Fitting a nanobody to an IS402-like domain

How do you bind a surface where oily side chains sit right beside charged ones? A partner has to cover the leucines and valine without stranding the neighbouring lysine, arginine and aspartate, which are costly to pull out of water. That is the problem posed by a mostly helical site on an insertion element IS402-like domain-containing protein from Burkholderiaceae. All structures and outcomes here are model predictions, and none has been measured.

Target sequence: MRAFARAPLFREVTDTEWQLIAPLLPELQGRVENRGRPGADARAVFNGMLWVLYSRSSWHAMPDRYPSFQTCHRRYRKWYDSGALKRVTVALSDSIGHELYELIRSRTAWYSSL

Starting nanobody: DVQLVESGGGLVQPGGSLRLSCAYSGSTGRLLLMDWYRQAPGKERELVAGIVPSSSGYADSTNYADSVKGRFTISRDSAKNTVYLQMNSLKPEDTAVYYCNALYKRGDKSYLYWGQGTQVTVSS

Predicted structure:
Amino acid sequence: MRAFARAPLFREVTDTEWQLIAPLLPELQGRVENRGRPGADARAVFNGMLWVLYSRSSWHAMPDRYPSFQTCHRRYRKWYDSGALKRVTVALSDSIGHELYELIRSRTAWYSSL
Amino acid sequence: DVQLVESGGGLVQPGGSLRLSCAYSGSTGRLLLMDWYRQAPGKERELVAGIVPSSSGYADSTNYADSVKGRFTISRDSAKNTVYLQMNSLKPEDTAVYYCNALYKRGDKSYLYWGQGTQVTVSS
Repeated sequence: MRAFARAPLFREVTDTEWQLIAPLLPELQGRVENRGRPGADARAVFNGMLWVLYSRSSWHAMPDRYPSFQTCHRRYRKWYDSGALKRVTVALSDSIGHELYELIRSRTAWYSSL
Repeated sequence: DVQLVESGGGLVQPGGSLRLSCAYSGSTGRLLLMDWYRQAPGKERELVAGIVPSSSGYADSTNYADSVKGRFTISRDSAKNTVYLQMNSLKPEDTAVYYCNALYKRGDKSYLYWGQGTQVTVSS
């Protein structure tokens, strides 16, 4: 598969970016927020997903500092199928959103062209 | 507070057409995305069509689920604060409750709103 003309640089989401995307993740919708517990887990999963997308690696190569690759892969598929990832890329359009869209599109068949 | 009101659902024969409307109001934030979802009995809610307003860094862009592409058209009338889903060549498998969904940004936070849904039934 053809990569970007230059490799995008991986980094974890900022606090501001996380505030924009956390309400869009199914696991966090409709929940009474308990500070640090479900949000921190979901953020770690999201950053693990970013690592996989940006490194263009297999899920099983994901570093041990992230939740298990099985968890991250399952959450990625659920977020993709529910439309949450689309919403995330739009919410981050002022930062990594366009880049993230292209990385997801190249790895997983997404929407057909108009 | 944001309110989404769907309308236009109903009973229609196979091959027929319906136009769904989603009126949106009450926001002090920026609208980033409007989507239509549907949920058939016993199934998970699925994305049908979406529109991203040009003010989100894109020209108004649309996208469709493969199962509806070529039959459904999403459009936006910003003057009326309304998004439409034109559904043509309807099939029994299009039977579902259709939901409007809106993503807003206010400051550094995003907000996701759902309408109450409108029933579409395609039956002979």

Residues are numbered sequentially along each chain, without an antibody numbering scheme. At the start, the nanobody's CDR1 and framework meet target K86 and R87, while CDR3 reaches target T16, L20, L24, R87 and D94. All substitutions are in the nanobody, and each mutant is compared with the parent sequence, the best design up to that point.

What happens with D35E and Y58E?

Prediction: The pair is expected to hurt. In the parent sequence, D35 in CDR1 forms a salt bridge with target K86, while Y58 in CDR2 makes no lasting contact. The mutant has no reliable pose. Glutamate keeps the charge but may overreach the lysine, although Y58E could also be responsible.

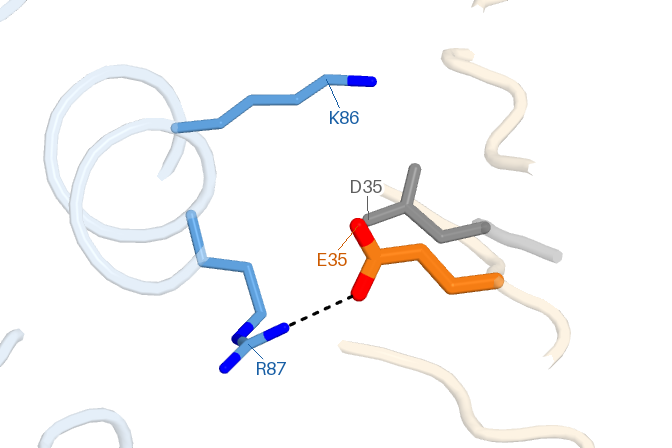
D35E near target K86 and R87, with the old side chain gray, the new one orange and target residues blue. Each close-up shows one of several predicted models, with close polar atoms joined by dashes; the text goes by what most predictions agree on, which may be fewer bonds.

How does V52I fare?

Prediction: It comes out ahead and is carried forward. This CDR2 residue only grazes target V90, before and after, but nanobody R30 gains a salt bridge to target D94. The extra methylene may nudge the nearby loops into a better fit.

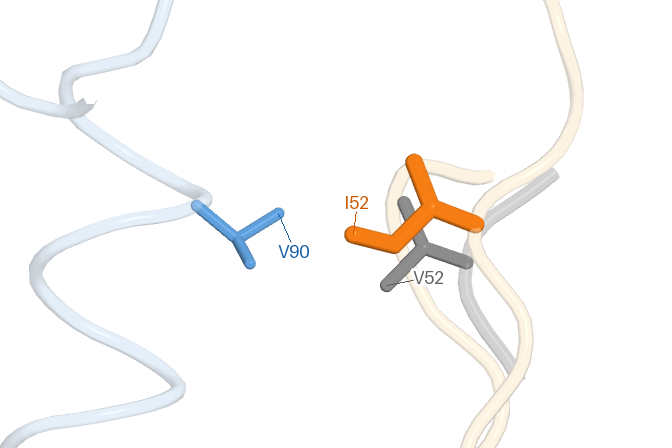
V52I beside target V90.

What about reversing a charge with D35K?

Prediction: This is predicted to be severely damaging, and the model finds no dependable pose. The partner of target K86 becomes another positive charge, probably turning attraction into repulsion.

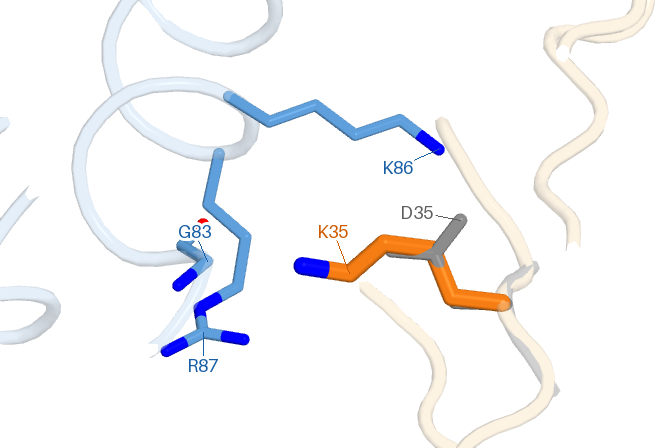
D35K overlaid on the earlier pose, near target G83, K86 and R87.

What do L33I, D35G and S110N do together?

Prediction: They fall far behind in the prediction, with no trustworthy pose. In the parent sequence, L33 rests against target K86, R87 and V90, and S110 in CDR3 hydrogen-bonds to the backbone of target L20. Glycine cannot supply the salt bridge of D35, a plausible cause, but the other substitutions may contribute.

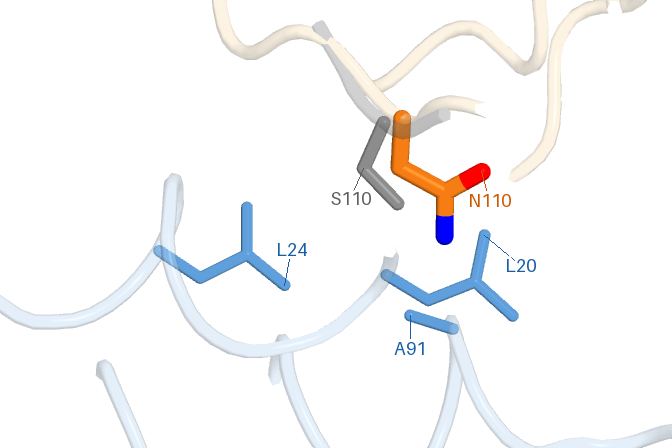
S110N overlaid on the earlier pose, near target L20, L24 and A91.

And D108S with K109L, in CDR3?

Prediction: These are expected to hurt badly. D108 lies against target T16 and K109 brushes target L20, but the mutant cannot be placed with confidence. Leucine might seem a natural partner for L20, yet this stretch of loop may prefer to stay polar.

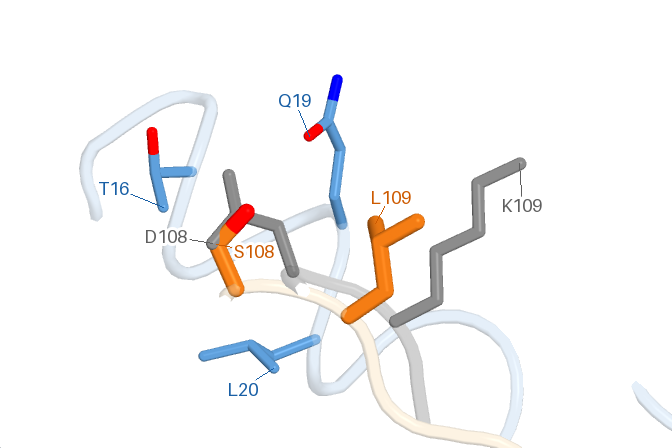
D108S and K109L near target T16, Q19 and L20.

What is the effect of L103Y with D108N?

Prediction: The pair is predicted to diminish binding sharply, leaving the pose uncertain. L103 in CDR3 nestles among target L24, R87 and V90, where a rigid tyrosine ring may not fit. D108N, next to target T16, is the milder change chemically, but its effect is not isolated.

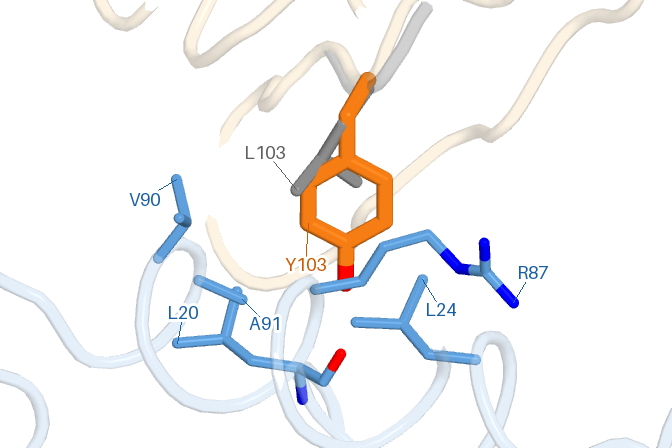
L103Y overlaid on the earlier pose, near target L24, R87 and V90.

How about D35L and L112R?

Prediction: They are predicted to be very damaging, and no clear pose emerges. D35L removes the countercharge for target K86, while L112R puts a positive charge where a CDR3 leucine lay against target R87. Either could be enough.

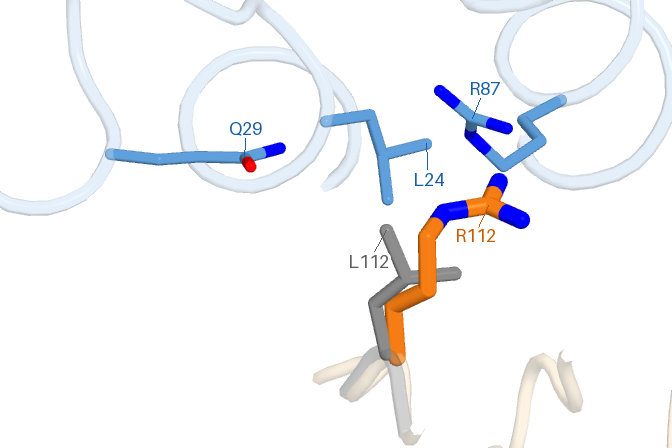
L112R overlaid on the earlier pose, near target L24, Q29 and R87.

Where do L32A, L33I and S110M lead?

Prediction: The mutant comes out far behind and lacks a reliable pose. Both CDR1 leucines touch target V90, and shrinking one while rebranching the other may loosen that cover. Methionine also replaces the small serine tucked against target L20 and L24 with a much longer chain.

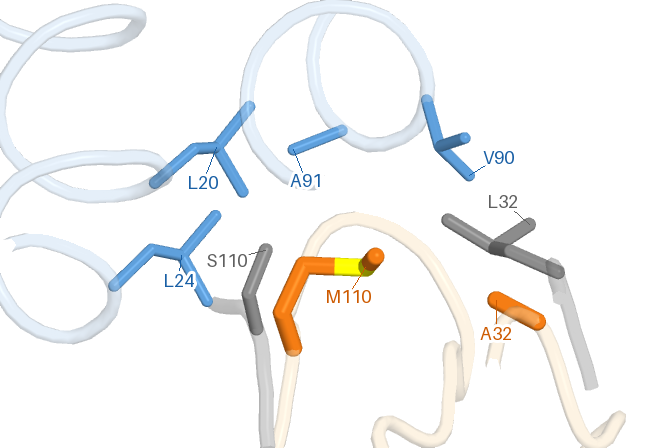
S110M and L32A near target L20, L24, V90 and A91.

What if I52Y, D108H and L112Y add rings?

Prediction: The trio is expected to hurt greatly. The original residues sit by target V90, T16 and R87, respectively. Crowding is a reasonable guess, but without a credible pose no one ring can be blamed.

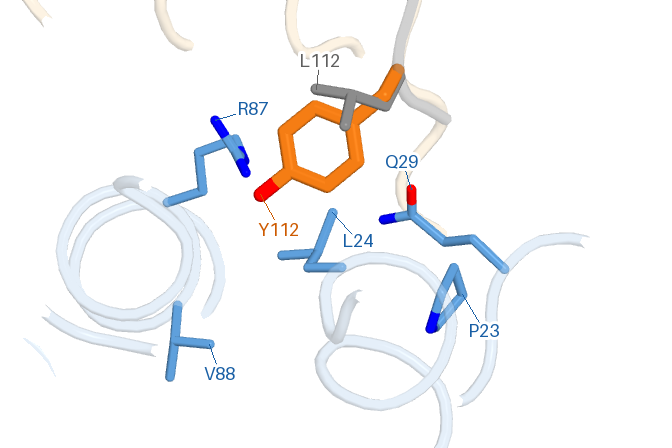
L112Y overlaid on the earlier pose, near target P23, L24, Q29 and R87.

What happens when D108N is paired with K109R?

Prediction: This is predicted to be advantageous, and both substitutions join the parent sequence. N108 still lies against target T16 and R109 still skims target L20, so the contacts do not explain the gain. The earlier setback involving D108N now points more toward L103Y.

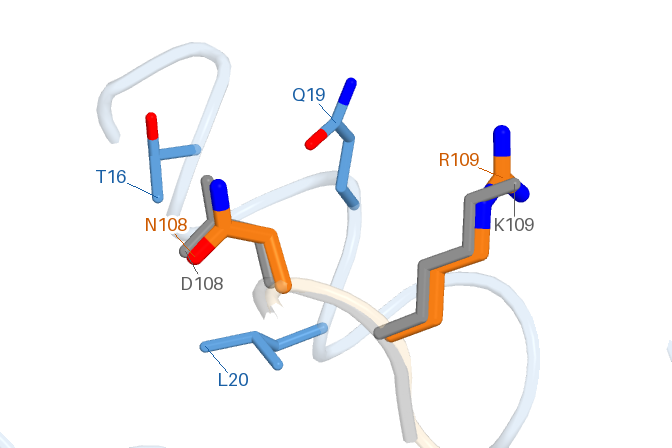
D108N and K109R near target T16, Q19 and L20.

How does R109V compare?

Prediction: It is predicted to diminish binding substantially. Valine grazes target L20 just as arginine does, but nanobody L33 loses its contact with target K86. Together with the K109L mutant, this suggests that a long, positive side chain suits the position better than a hydrophobic one.

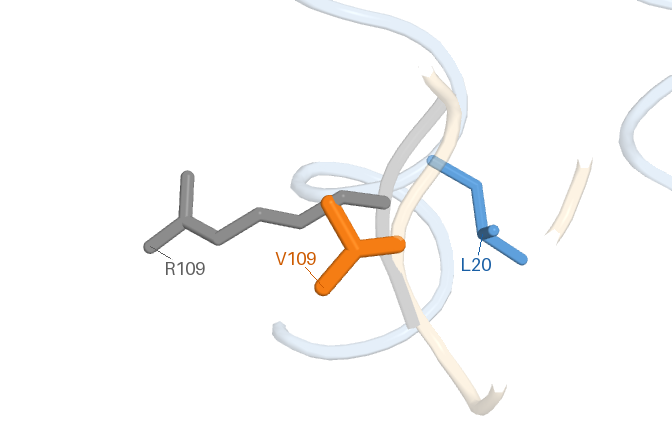
R109V beside target L20.

What about L32P with L103I?

Prediction: The two land far behind in the prediction, without a settled pose. L32 lightly touches target V90 and A91, and proline may distort its loop. Isoleucine branches closer to the backbone than leucine, which could spoil the fit of position 103 against target L24, R87 and V90.

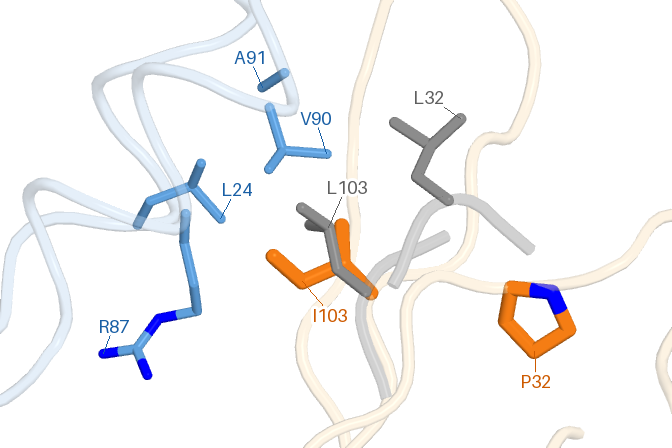
L103I and L32P overlaid on the earlier pose, near target L24, R87, V90 and A91.

What comes of M34V, Y58G and S110A?

Prediction: They are predicted to be tolerated, with little net change, and are not kept. Positions 34 and 58 make no lasting target contact either way. A110 still touches target L24 but gives up the hydrogen bond and packing with target L20, and nanobody L103 slips off target V90. That hydrogen bond appears dispensable, at least in this combination.

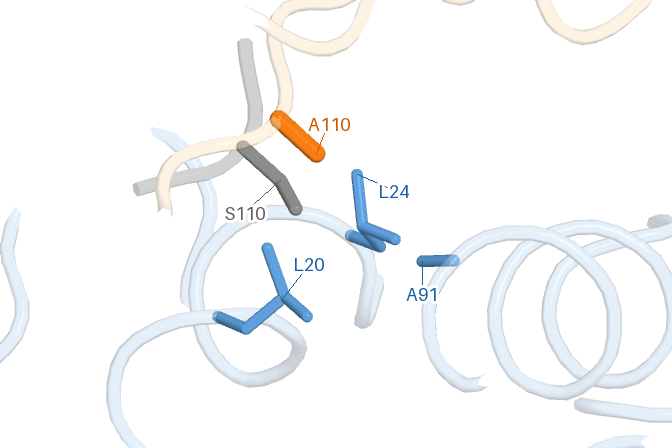
S110A near target L20, L24 and A91.

How do G29A, S55R and K105R perform?

Prediction: The set is expected to help, and all three are carried forward. In CDR3, R105 keeps the lysine's double role, lying against target L20 while pairing with target D94. Positions 29 and 55 hold no steady contact before or after, and nanobody S110 loses touch with target L24. Arginine's broad charged tip may suit D94 better, but no substitution can be credited alone.

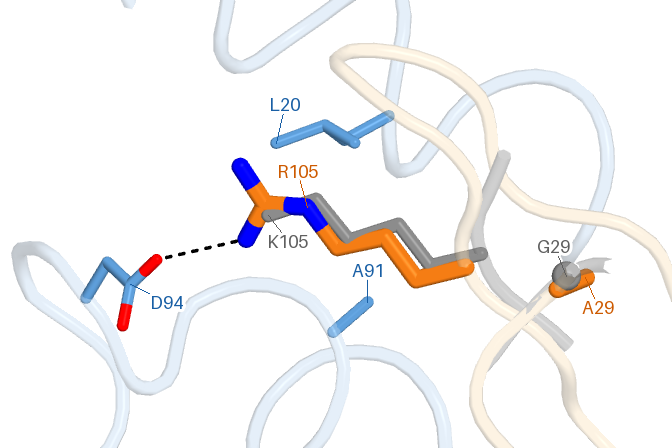
K105R and G29A near target L20, A91 and D94.

What do R109Y and S110Y do?

Prediction: They are predicted to be highly damaging, leaving no convincing pose. R109, which brushes target Q19 and L20, loses its charge. A large ring also replaces S110 at the backbone of target L20, where there may be little room.

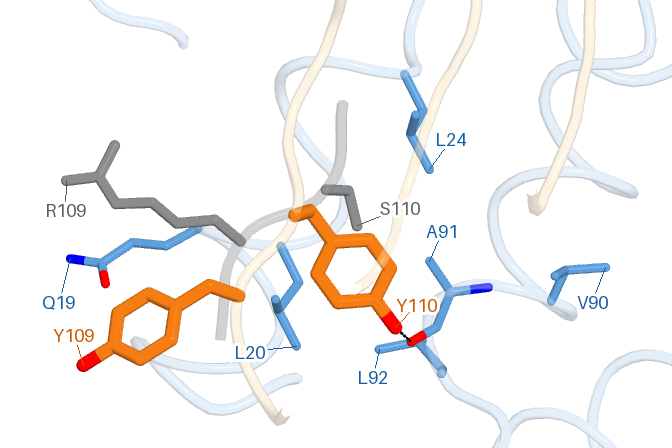
S110Y and R109Y near target Q19, L20, L24 and V90.

And Y58G combined with Y104F?

Prediction: The pair is predicted to boost binding and becomes the parent sequence. Neither position holds a steady target contact, before or after. However, nanobody R55 now forms a salt bridge with target D94, and nanobody N101 hydrogen-bonds to target R87. The effect is probably indirect, through the way CDR2 and CDR3 settle.

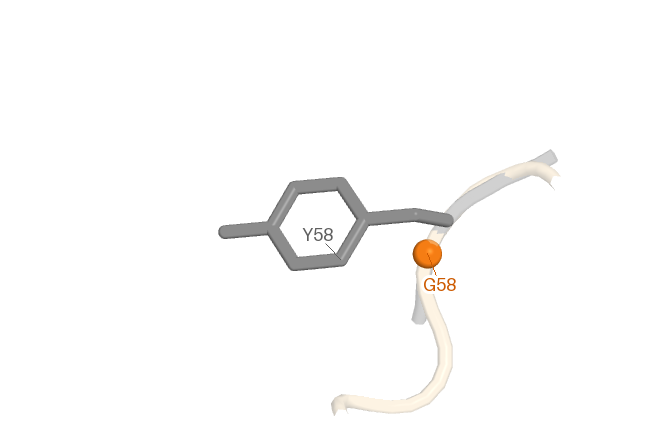
Y58G, with no target residue close enough to be drawn.

What is the effect of R105F and N108W?

Prediction: These are expected to hurt considerably. F105 still meets target L20 but cannot pair with target D94. W108 leaves target T16 and merely grazes target L20, which nanobody S110 no longer packs against. The added hydrophobic surface apparently cannot make up for those losses.

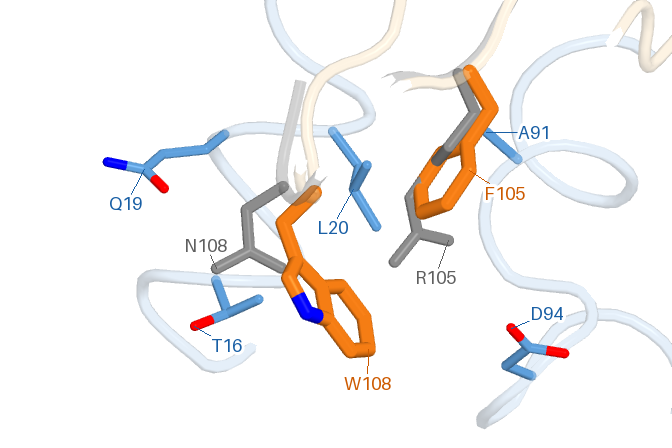
R105F and N108W near target T16, Q19, L20 and D94.

The best design overall carries G29A, V52I, S55R, Y58G, Y104F, K105R, D108N and K109R. It comes out far ahead of the start in the prediction, with a confidently modelled interface.

Final nanobody: DVQLVESGGGLVQPGGSLRLSCAYSGSTARLLLMDWYRQAPGKERELVAGIIPSRSGGADSTNYADSVKGRFTISRDSAKNTVYLQMNSLKPEDTAVYYCNALFRRGNRSYLYWGQGTQVTVSS

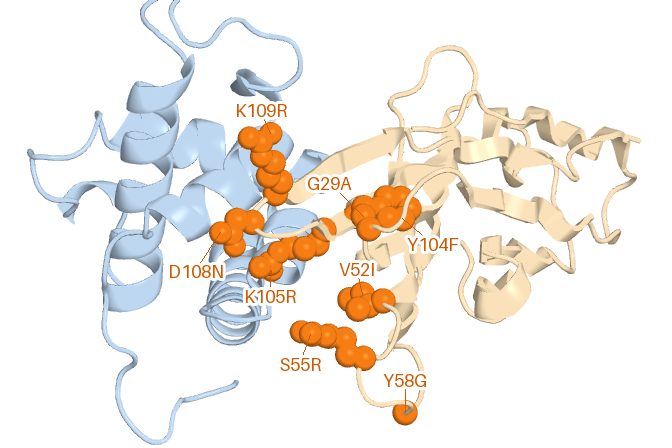
The final complex, with the target pale blue, the nanobody pale orange and side chains that differ from the start as orange spheres.

So what does this target want? The predictions favor an aliphatic centre, with nanobody L32, L33, I52, L103 and L112 covering target L24, V90 and the stalks of K86 and R87. Around it, they favor a partner for each charge. Target K86 takes the short acid D35 and a hydrogen bond from N63, target R87 takes hydrogen bonds from Y37 and N101, and target D94 takes the arginines at 55 and 105. Along CDR3, they favor asparagine at 108 against target T16, a long basic residue at 109, and a small one at 110 beside target L20.

The predictions argue most directly against a positive charge at nanobody position 35 and valine at 109. On the weaker evidence of combined substitutions, they also disfavor other replacements of D35, reshaping the interface leucines, and putting aromatic rings in place of the CDR3 residues that touch the target.